Nanobody variants against stress-induced-phosphoprotein 1

A phenylalanine, the only one in the target sequence, sits on a helix in the site examined here, with tyrosines and an isoleucine nearby. The target is stress-induced-phosphoprotein 1 from Endopterygota, possibly a single domain of it, and the binder is a nanobody. All structures and changes in binding are computed predictions, and none is confirmed by measurement.

Target sequence: METAKMINLLKEKGNVALGSENYSEAIDIYTKAIQLDDKNHVLYSNRSAAYVKAGKYEEALQDANKTIELNPTWVKGYSRKGTALSFMQKYTEAISAYSDGK

Starting nanobody: QVQLQESGGGLVQAGGSLRLSCAASGSVSSIVIAGWYRQAPGKQRELVAHSHIIGNTEYADSVKGRFTISRDNAKNTVYLQMNSLKPEDTAVYYCNAFVEDRDGDVDAYWGQGTQVTVSS

Predicted starting complex, target first:
């Protein structure tokens, strides 16, 4: 199986776990996918969302920042950053992050 | 698309109370951060209060103890209870909301404003 196909299968499996509220499993699966391709901003974005659901907000923020680093024009990265910051009760910074995604 | 509609403004005597409402309609999944801002004539718009989806709130010093922000997530509605009103509270009050859609994208929206006038 090509590495690209393996990454897509892991991403889809992680998405199913996340949608089933299996947040630790989703995080583990996205982490495996990232080990195969550590420059795919979508994987970091998905893991950031899973980290928020798991209550791991600092880790979510780190992944949101990585998402933005890898694709600075992708609006979702800034939404991930704003959301992580908002759950960390850093509301001024969260609002700024949401605005940067425009 | 999301629209915010304020209501509840009006004329009230100093010491009185008003309750502002802001109803969100359209493609609303959740309101992550909701807020009220106000702008008096010749002044810049200033923050009055914020409410986060998990229940945390912030208030401007000038309104602490007198104003209470609250929300009804089932109705996608945000409230500002304004007690012990002073002439200095006279302003147009604007609702602001950071709304998450089903895809996880968060956008900011503003209402049209509602006038609050406090007479001495």
């Amino acid at each position: 199986m090509e590495t690209a196909k393996m990454i897509n299968l892991l991403k889809e499996k992680g998405n199913v776990a996340l949608g089933s509220e299996n947040y630790s499993e989703a995080i583990d699966i996205y982490t495996k996918a990232i080990q195969l391709d550590d420059k795919n901003h979508v994987l970091y974005s998905n893991r950031s969302a899973a980290y928020v659901k798991a209550g791991k907000y600092e880790e979510a923020l780190q992944d949101a920042n990585k998402t933005i680093e890898l694709n600075p024009t992708w609006v979702k990265g800034y939404s991930r950053k704003g959301t992580a910051l908002s759950f960390m009760q850093k509301y001024t910074e969260a609002i700024s992050a949401y605005s940067d995604g425009k | 698309q999301v629209q915010l509609q304020e209501s509840g403004g009006g004329l009230v005597q100093a010491g009185g109370s008003l309750r502002l409402s802001c109803a969100a309609s359209g493609s609303v999944s959740s309101i992550v951060i909701a807020g009220w801002y106000r702008q008096a004539p010749g002044k810049q718009r200033e923050l009055v209060a914020h409410s986060h989806i998990i229940g945390n709130t912030e208030y401007a010093d000038s309104v602490k103890g007198r104003f209470t922000i609250s929300r009804d997530n089932a109705k996608n509605t945000v409230y500002l209870q304004m007690n012990s009103l002073k002439p200095e509270d006279t302003a147009v009050y604007y609702c602001n909301a950071f709304v998450e859609d089903r895809d996880g994208d968060v956008d900011a929206y503003w209402g049209q404003g509602t006038q609050v006038t406090v007479s001495s």

Residues are numbered sequentially along each chain, without an antibody numbering scheme. Every mutation is in the binder and is judged against the parent, the best design up to that point.

Variant 1. F98V changes a CDR3 phenylalanine that rests against target I95 and Y98. With this mutation, the complex is predicted to form less readily, and the parent stays. The variant cannot be placed on the target with confidence. Valine probably lacks the reach and flat surface that the ring offers these two hydrophobic residues.

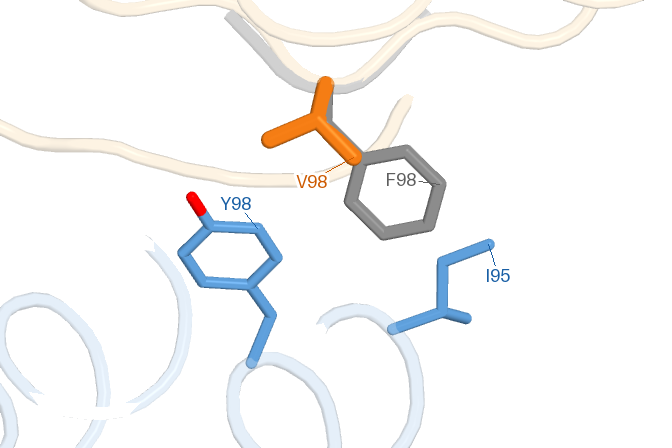
F98V laid onto the parent's pose beside target I95 and Y98, with the old side chain gray, the new one orange and target residues blue. Throughout, dashed lines are the polar contacts of just the one model drawn; only those that persist from model to model count as bonds in the text.

Variant 2. G104T adds a side chain to a CDR3 glycine that only grazes target K76, S79 and R80. The mutation makes predicted binding far worse and is dropped. No reliable pose emerges. The loop may need glycine's backbone freedom here, or may have no room for a branched side chain.

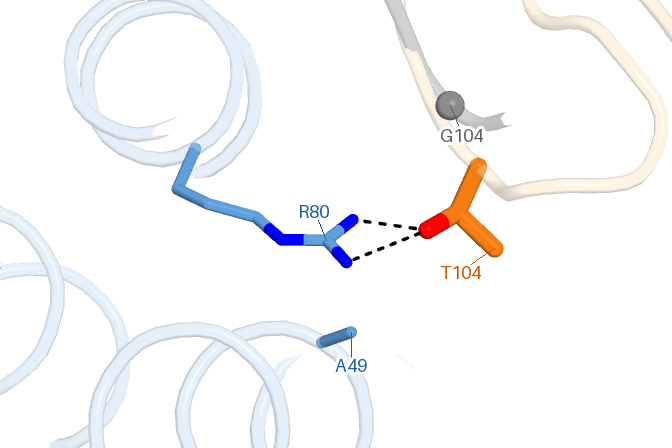
G104T with target A49 and R80.

Variant 3. H52W replaces a CDR2 histidine that hydrogen-bonds to target S86, including its backbone, and lies against S86, F87 and Y91. It would seem to leave predicted affinity far lower, so histidine stays. The binding geometry becomes uncertain. Tryptophan is bulkier and has only one ring nitrogen, so it probably cannot reproduce histidine's fit and hydrogen bonds.

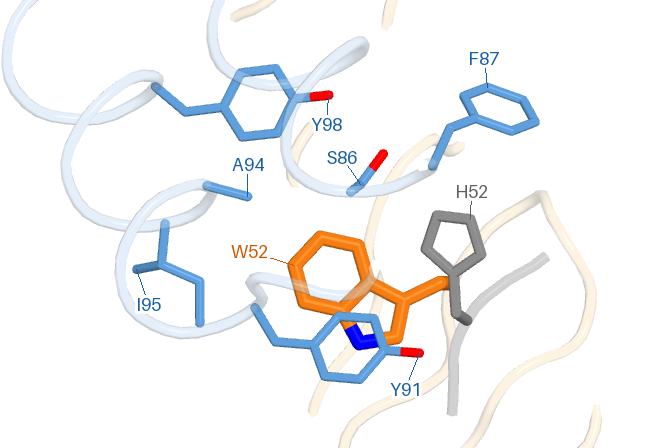
H52W among target S86, F87, Y91, A94, I95 and Y98.

Variant 4. V32I lengthens a CDR1 valine that makes only glancing contact with target S86 and Y98. The result is a tighter predicted binder, which becomes the parent. Binder I32 still just brushes the same residues, but binder I53 now meets target F87. The benefit may be indirect, with the extra carbon helping to seat CDR2.

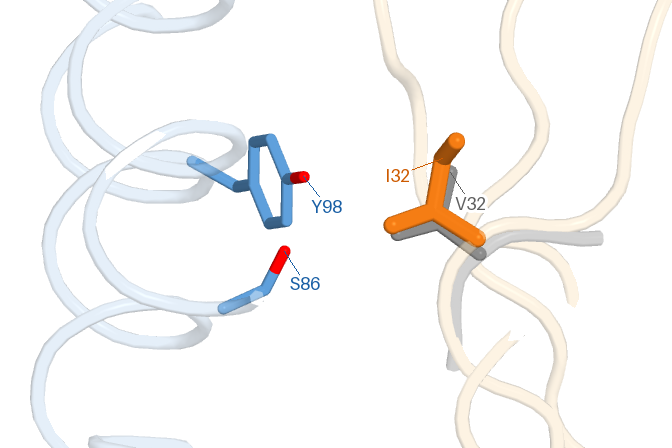
V32I with target S86 and Y98.

Variant 5. F98Y adds a hydroxyl to the CDR3 ring lying on target I95 and Y98. The complex is expected to form more readily, and the mutation is carried forward. The tyrosine keeps both partners and shows no new hydrogen bond, so the contacts do not explain the gain. Unlike valine, it preserves the aromatic face.

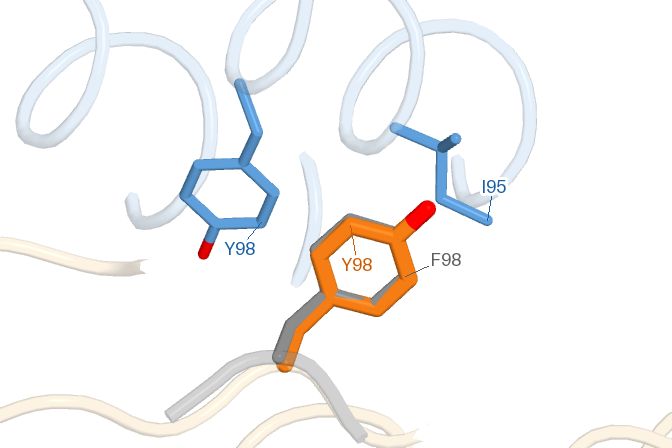
F98Y with target I95 and Y98.

Variant 6. D107G removes a CDR3 aspartate that forms a salt bridge with target K102 in the parent. Modelled binding is worse, and the aspartate is retained. Glycine makes no lasting contact, and binder H52 also loses a hydrogen bond to target S86. Losing the charge pair probably loosens the interface beyond this one loop.

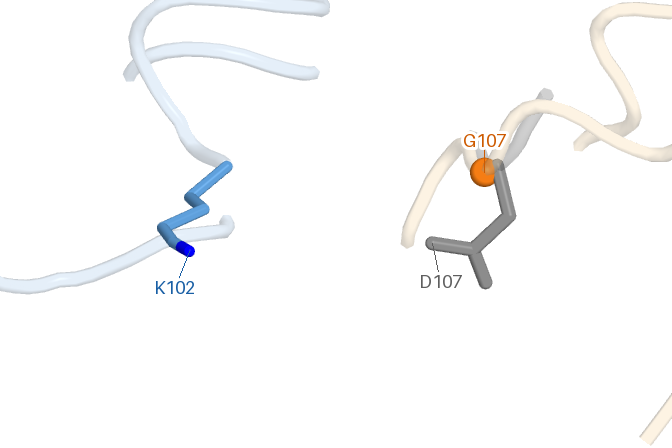
D107G with target K102.

Variant 7. H52L puts leucine in place of the histidine that hydrogen-bonds to target S86 and touches F87 and Y91. Predicted affinity ends up far lower, and the parent is unchanged. Leucine contacts target S86, Q89 and Y91 but forms no hydrogen bonds. Binder I33 trades target S86 for I95, and binder H50 reaches target Y91. The added packing apparently cannot replace the polar anchor.

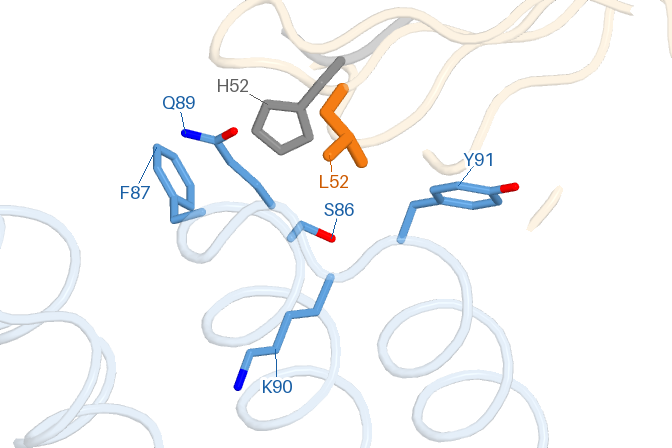
H52L among target S86, F87, Q89, K90 and Y91.

Variant 8. N56S shortens a CDR2 asparagine that hydrogen-bonds to target Q89. This variant is computed to bind about as tightly as the parent and is not adopted. Serine bonds to target Y91 instead, and binder E58 settles against that same tyrosine. One polar contact seems to substitute for another.

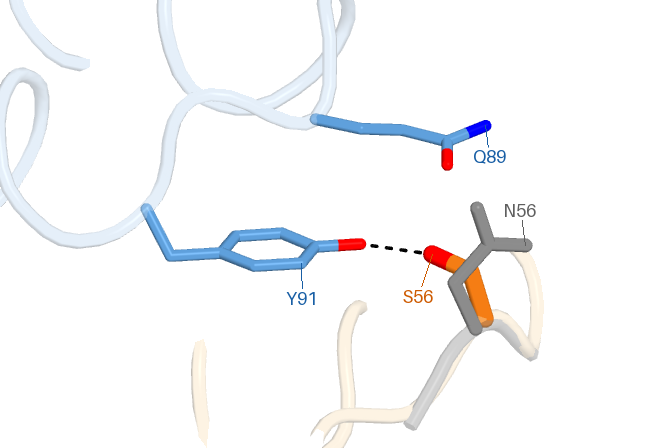
N56S with target Q89 and Y91.

Variant 9. I54S exchanges a CDR2 isoleucine resting on target F87 for a small polar residue. The complex is predicted to form more readily, making this the new parent. Serine still touches F87, binder E58 gains contact with target Y91, and binder N56 loses its hydrogen bond to target Q89. A smaller side chain may let the loop settle more comfortably, even beside an aromatic ring.

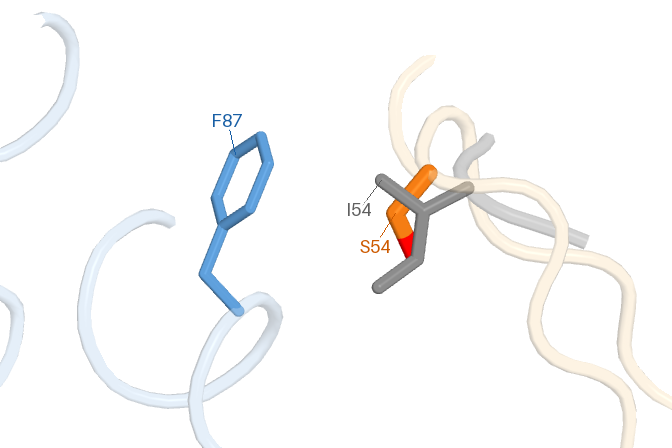
I54S with target F87.

Variant 10. I33L moves the branch point of a CDR1 side chain that sits against target S86. It makes little difference to predicted binding, and isoleucine stays. Leucine contacts target Y91 and I95 instead, suggesting an even trade between neighboring surfaces.

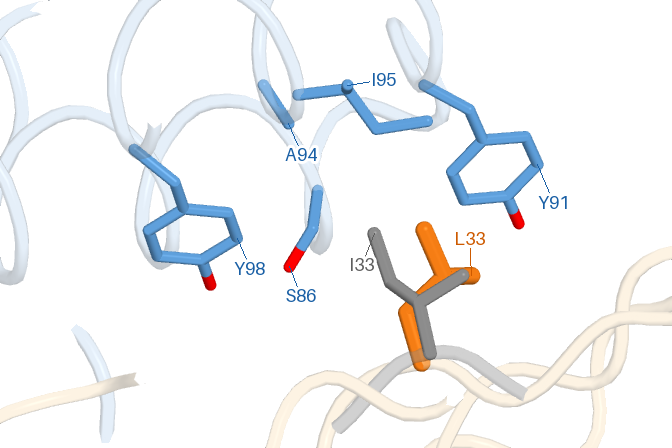
I33L among target S86, Y91, A94, I95 and Y98.

Variant 11. S54V places a branched hydrophobic residue where serine touches target F87. Computed affinity is lower, so serine remains. Valine also touches F87, but binder N56 loses its packing against target Q89. Like isoleucine, valine branches close to the backbone, which may hinder the loop's fit.

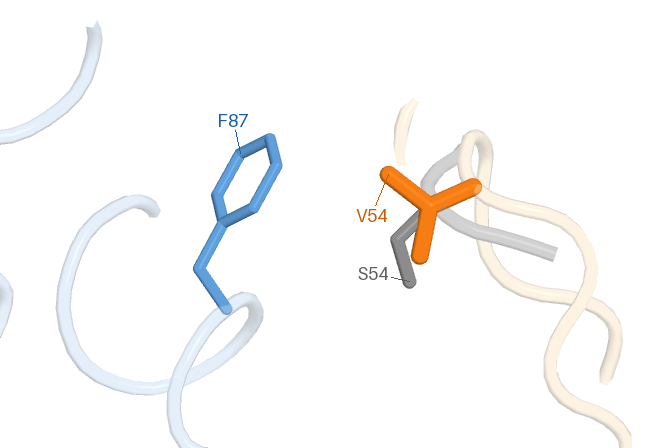
S54V with target F87.

Variant 12. I32F introduces a ring where isoleucine skims target S86 and Y98. The result is a looser predicted binder and is set aside. Phenylalanine reaches target T83 and F87, while binder S54 loses target F87 and binder E58 loses target Y91. The ring seems to gain its contacts at the expense of CDR2.

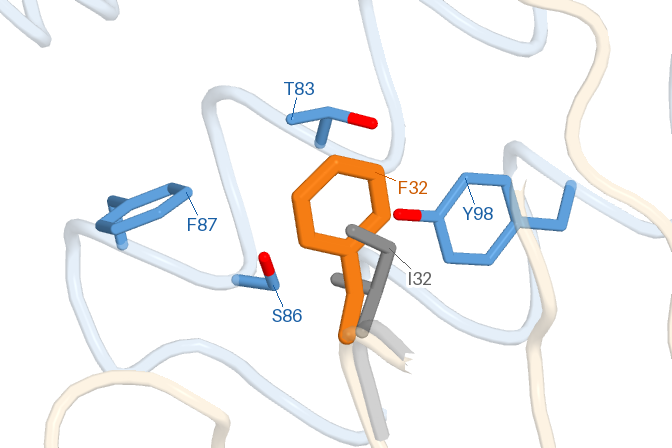
I32F among target T83, S86, F87 and Y98.

Variant 13. V106L enlarges a CDR3 valine that nestles against target S79 and Y98 and makes backbone hydrogen bonds to S79 and K102. The complex is expected to form far less readily, and valine is kept. Leucine preserves the hydrogen bonds and the contact with target Y98, but loses the packing on S79. That modest change suggests a close shape requirement, though it hardly explains so large a penalty.

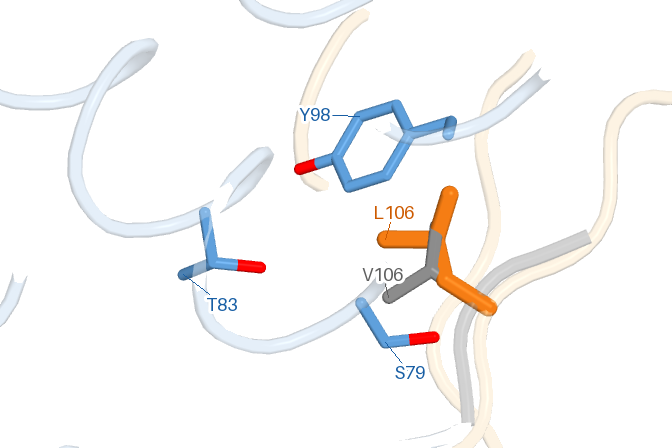
V106L with target S79, T83 and Y98.

Variant 14. H52L returns, now in the parent carrying I54S, where histidine still bonds to target S86 and contacts F87 and Y91. Predicted binding is again far worse, and the mutation is dropped. Leucine touches only target Q89 and Y91. Binder I32 gains target T83, binder I33 moves from target S86 to Y91 and Y98, and binder E58 loses target Y91. The missing hydrogen bonds are again the likely cause.

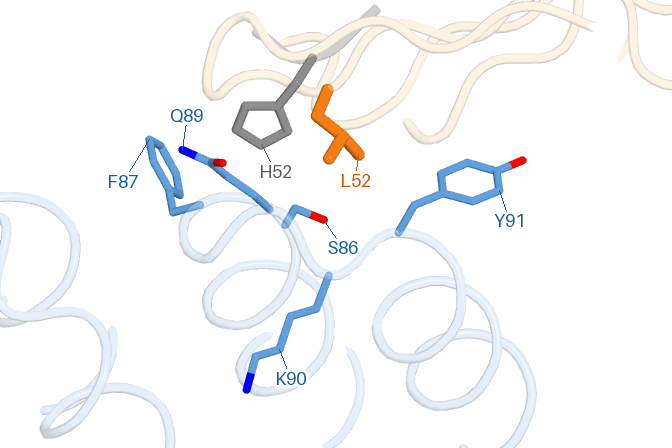
H52L in the parent carrying I54S, among target S86, F87, Q89, K90 and Y91.

Variant 15. Y98L replaces the binder tyrosine that covers target I95 and Y98. It leaves modelled affinity far lower, so tyrosine stays. As with valine, there is no dependable pose. Together these variants suggest that the position needs an aromatic ring, and that hydrophobicity alone is insufficient.

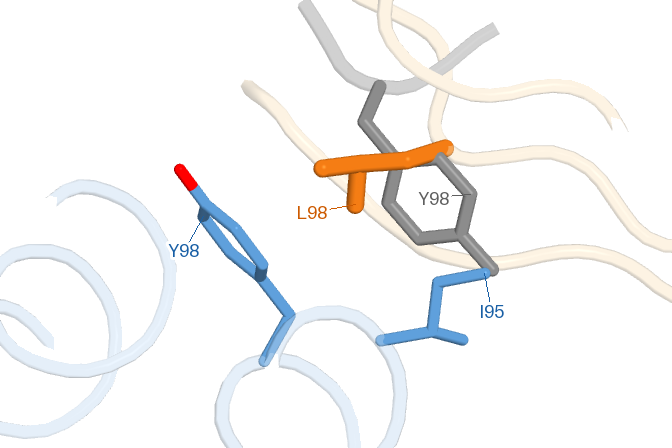
Y98L with target I95 and Y98.

Variant 16. D103N neutralizes a CDR3 aspartate that has a backbone hydrogen bond to target K76. The variant is predicted to bind about as tightly as the parent, which is kept. The hydrogen bond survives, although binder N56 loses contact with target Q89. A bond made through the backbone presumably has little need of the side chain's charge.

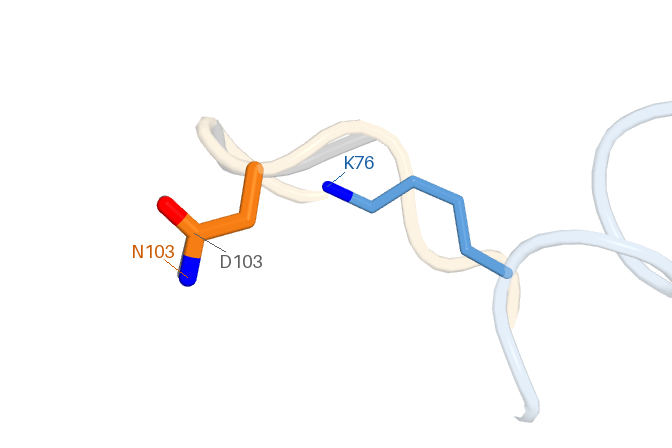
D103N with target K76.

Variant 17. N56G removes the side chain that now simply leans on target Q89. The complex is computed to form about as readily, and the parent stands. Glycine only brushes target Y91. With serine also tolerated earlier, this position appears to contribute little.

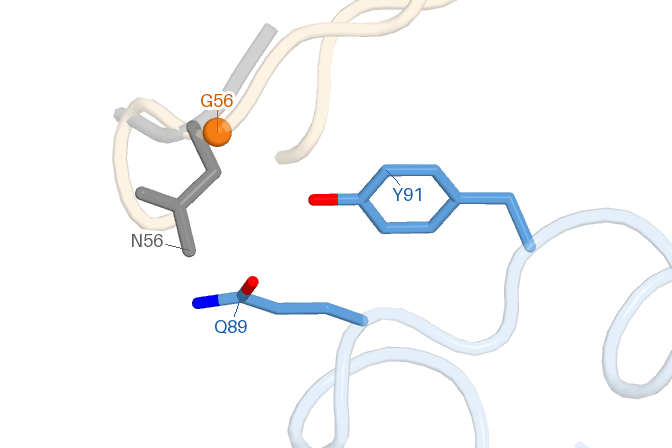
N56G with target Q89 and Y91.

Variant 18. S54G takes away the serine side chain that touches target F87. Expected binding is worse, and serine is retained. Glycine holds no steady contact with the target and may leave the loop too flexible. Serine seems to be large enough to reach F87 without the bulk of valine or isoleucine.

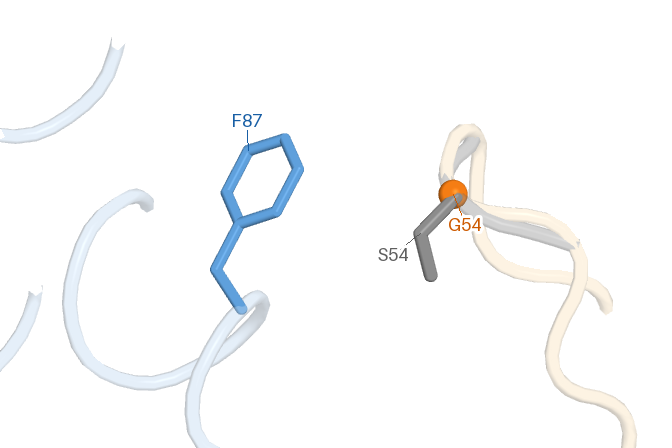
S54G with target F87.

The best design is variant 9, which carries V32I+I54S+F98Y. It is predicted to bind far better than the starting nanobody, and its interface is modelled with confidence.

Final nanobody: QVQLQESGGGLVQAGGSLRLSCAASGSVSSIIIAGWYRQAPGKQRELVAHSHISGNTEYADSVKGRFTISRDNAKNTVYLQMNSLKPEDTAVYYCNAYVEDRDGDVDAYWGQGTQVTVSS

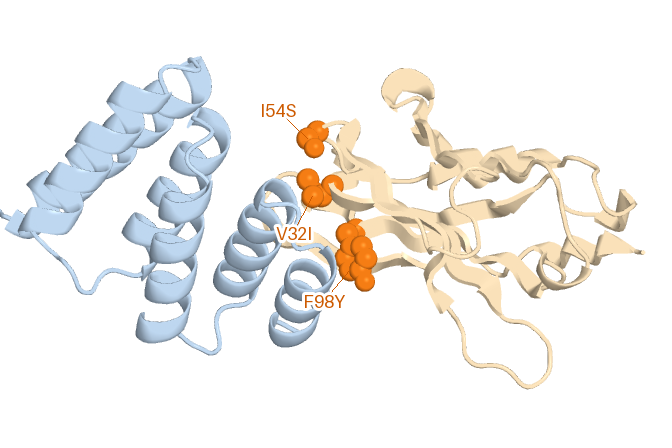
The final complex, with the target pale blue, the binder pale orange and the side chains of V32I+I54S+F98Y shown as orange spheres.

The predictions favor a binder with two main anchors. One is histidine at binder position 52, hydrogen-bonded to target S86 and flanked by target F87 and Y91. The other is an aromatic ring at binder position 98, preferably tyrosine, against target I95 and Y98. In CDR3 they also favor glycine at 104, valine at 106 against target S79 and Y98, and aspartate at 107 opposite target K102. Around target S86 and F87, moderate size fares best, with isoleucine at binder position 32 and serine at 54. Binder positions 33, 56 and 103 tolerate the substitutions tried.

The predictions argue against leucine or tryptophan at binder position 52, valine or leucine at 98, a ring at 32, and branched residues or glycine at 54. They also disfavor threonine at 104, leucine at 106 and glycine at 107. Extra hydrophobic contact is not favored when it displaces the hydrogen bonds to target S86 or disturbs the seating of CDR2.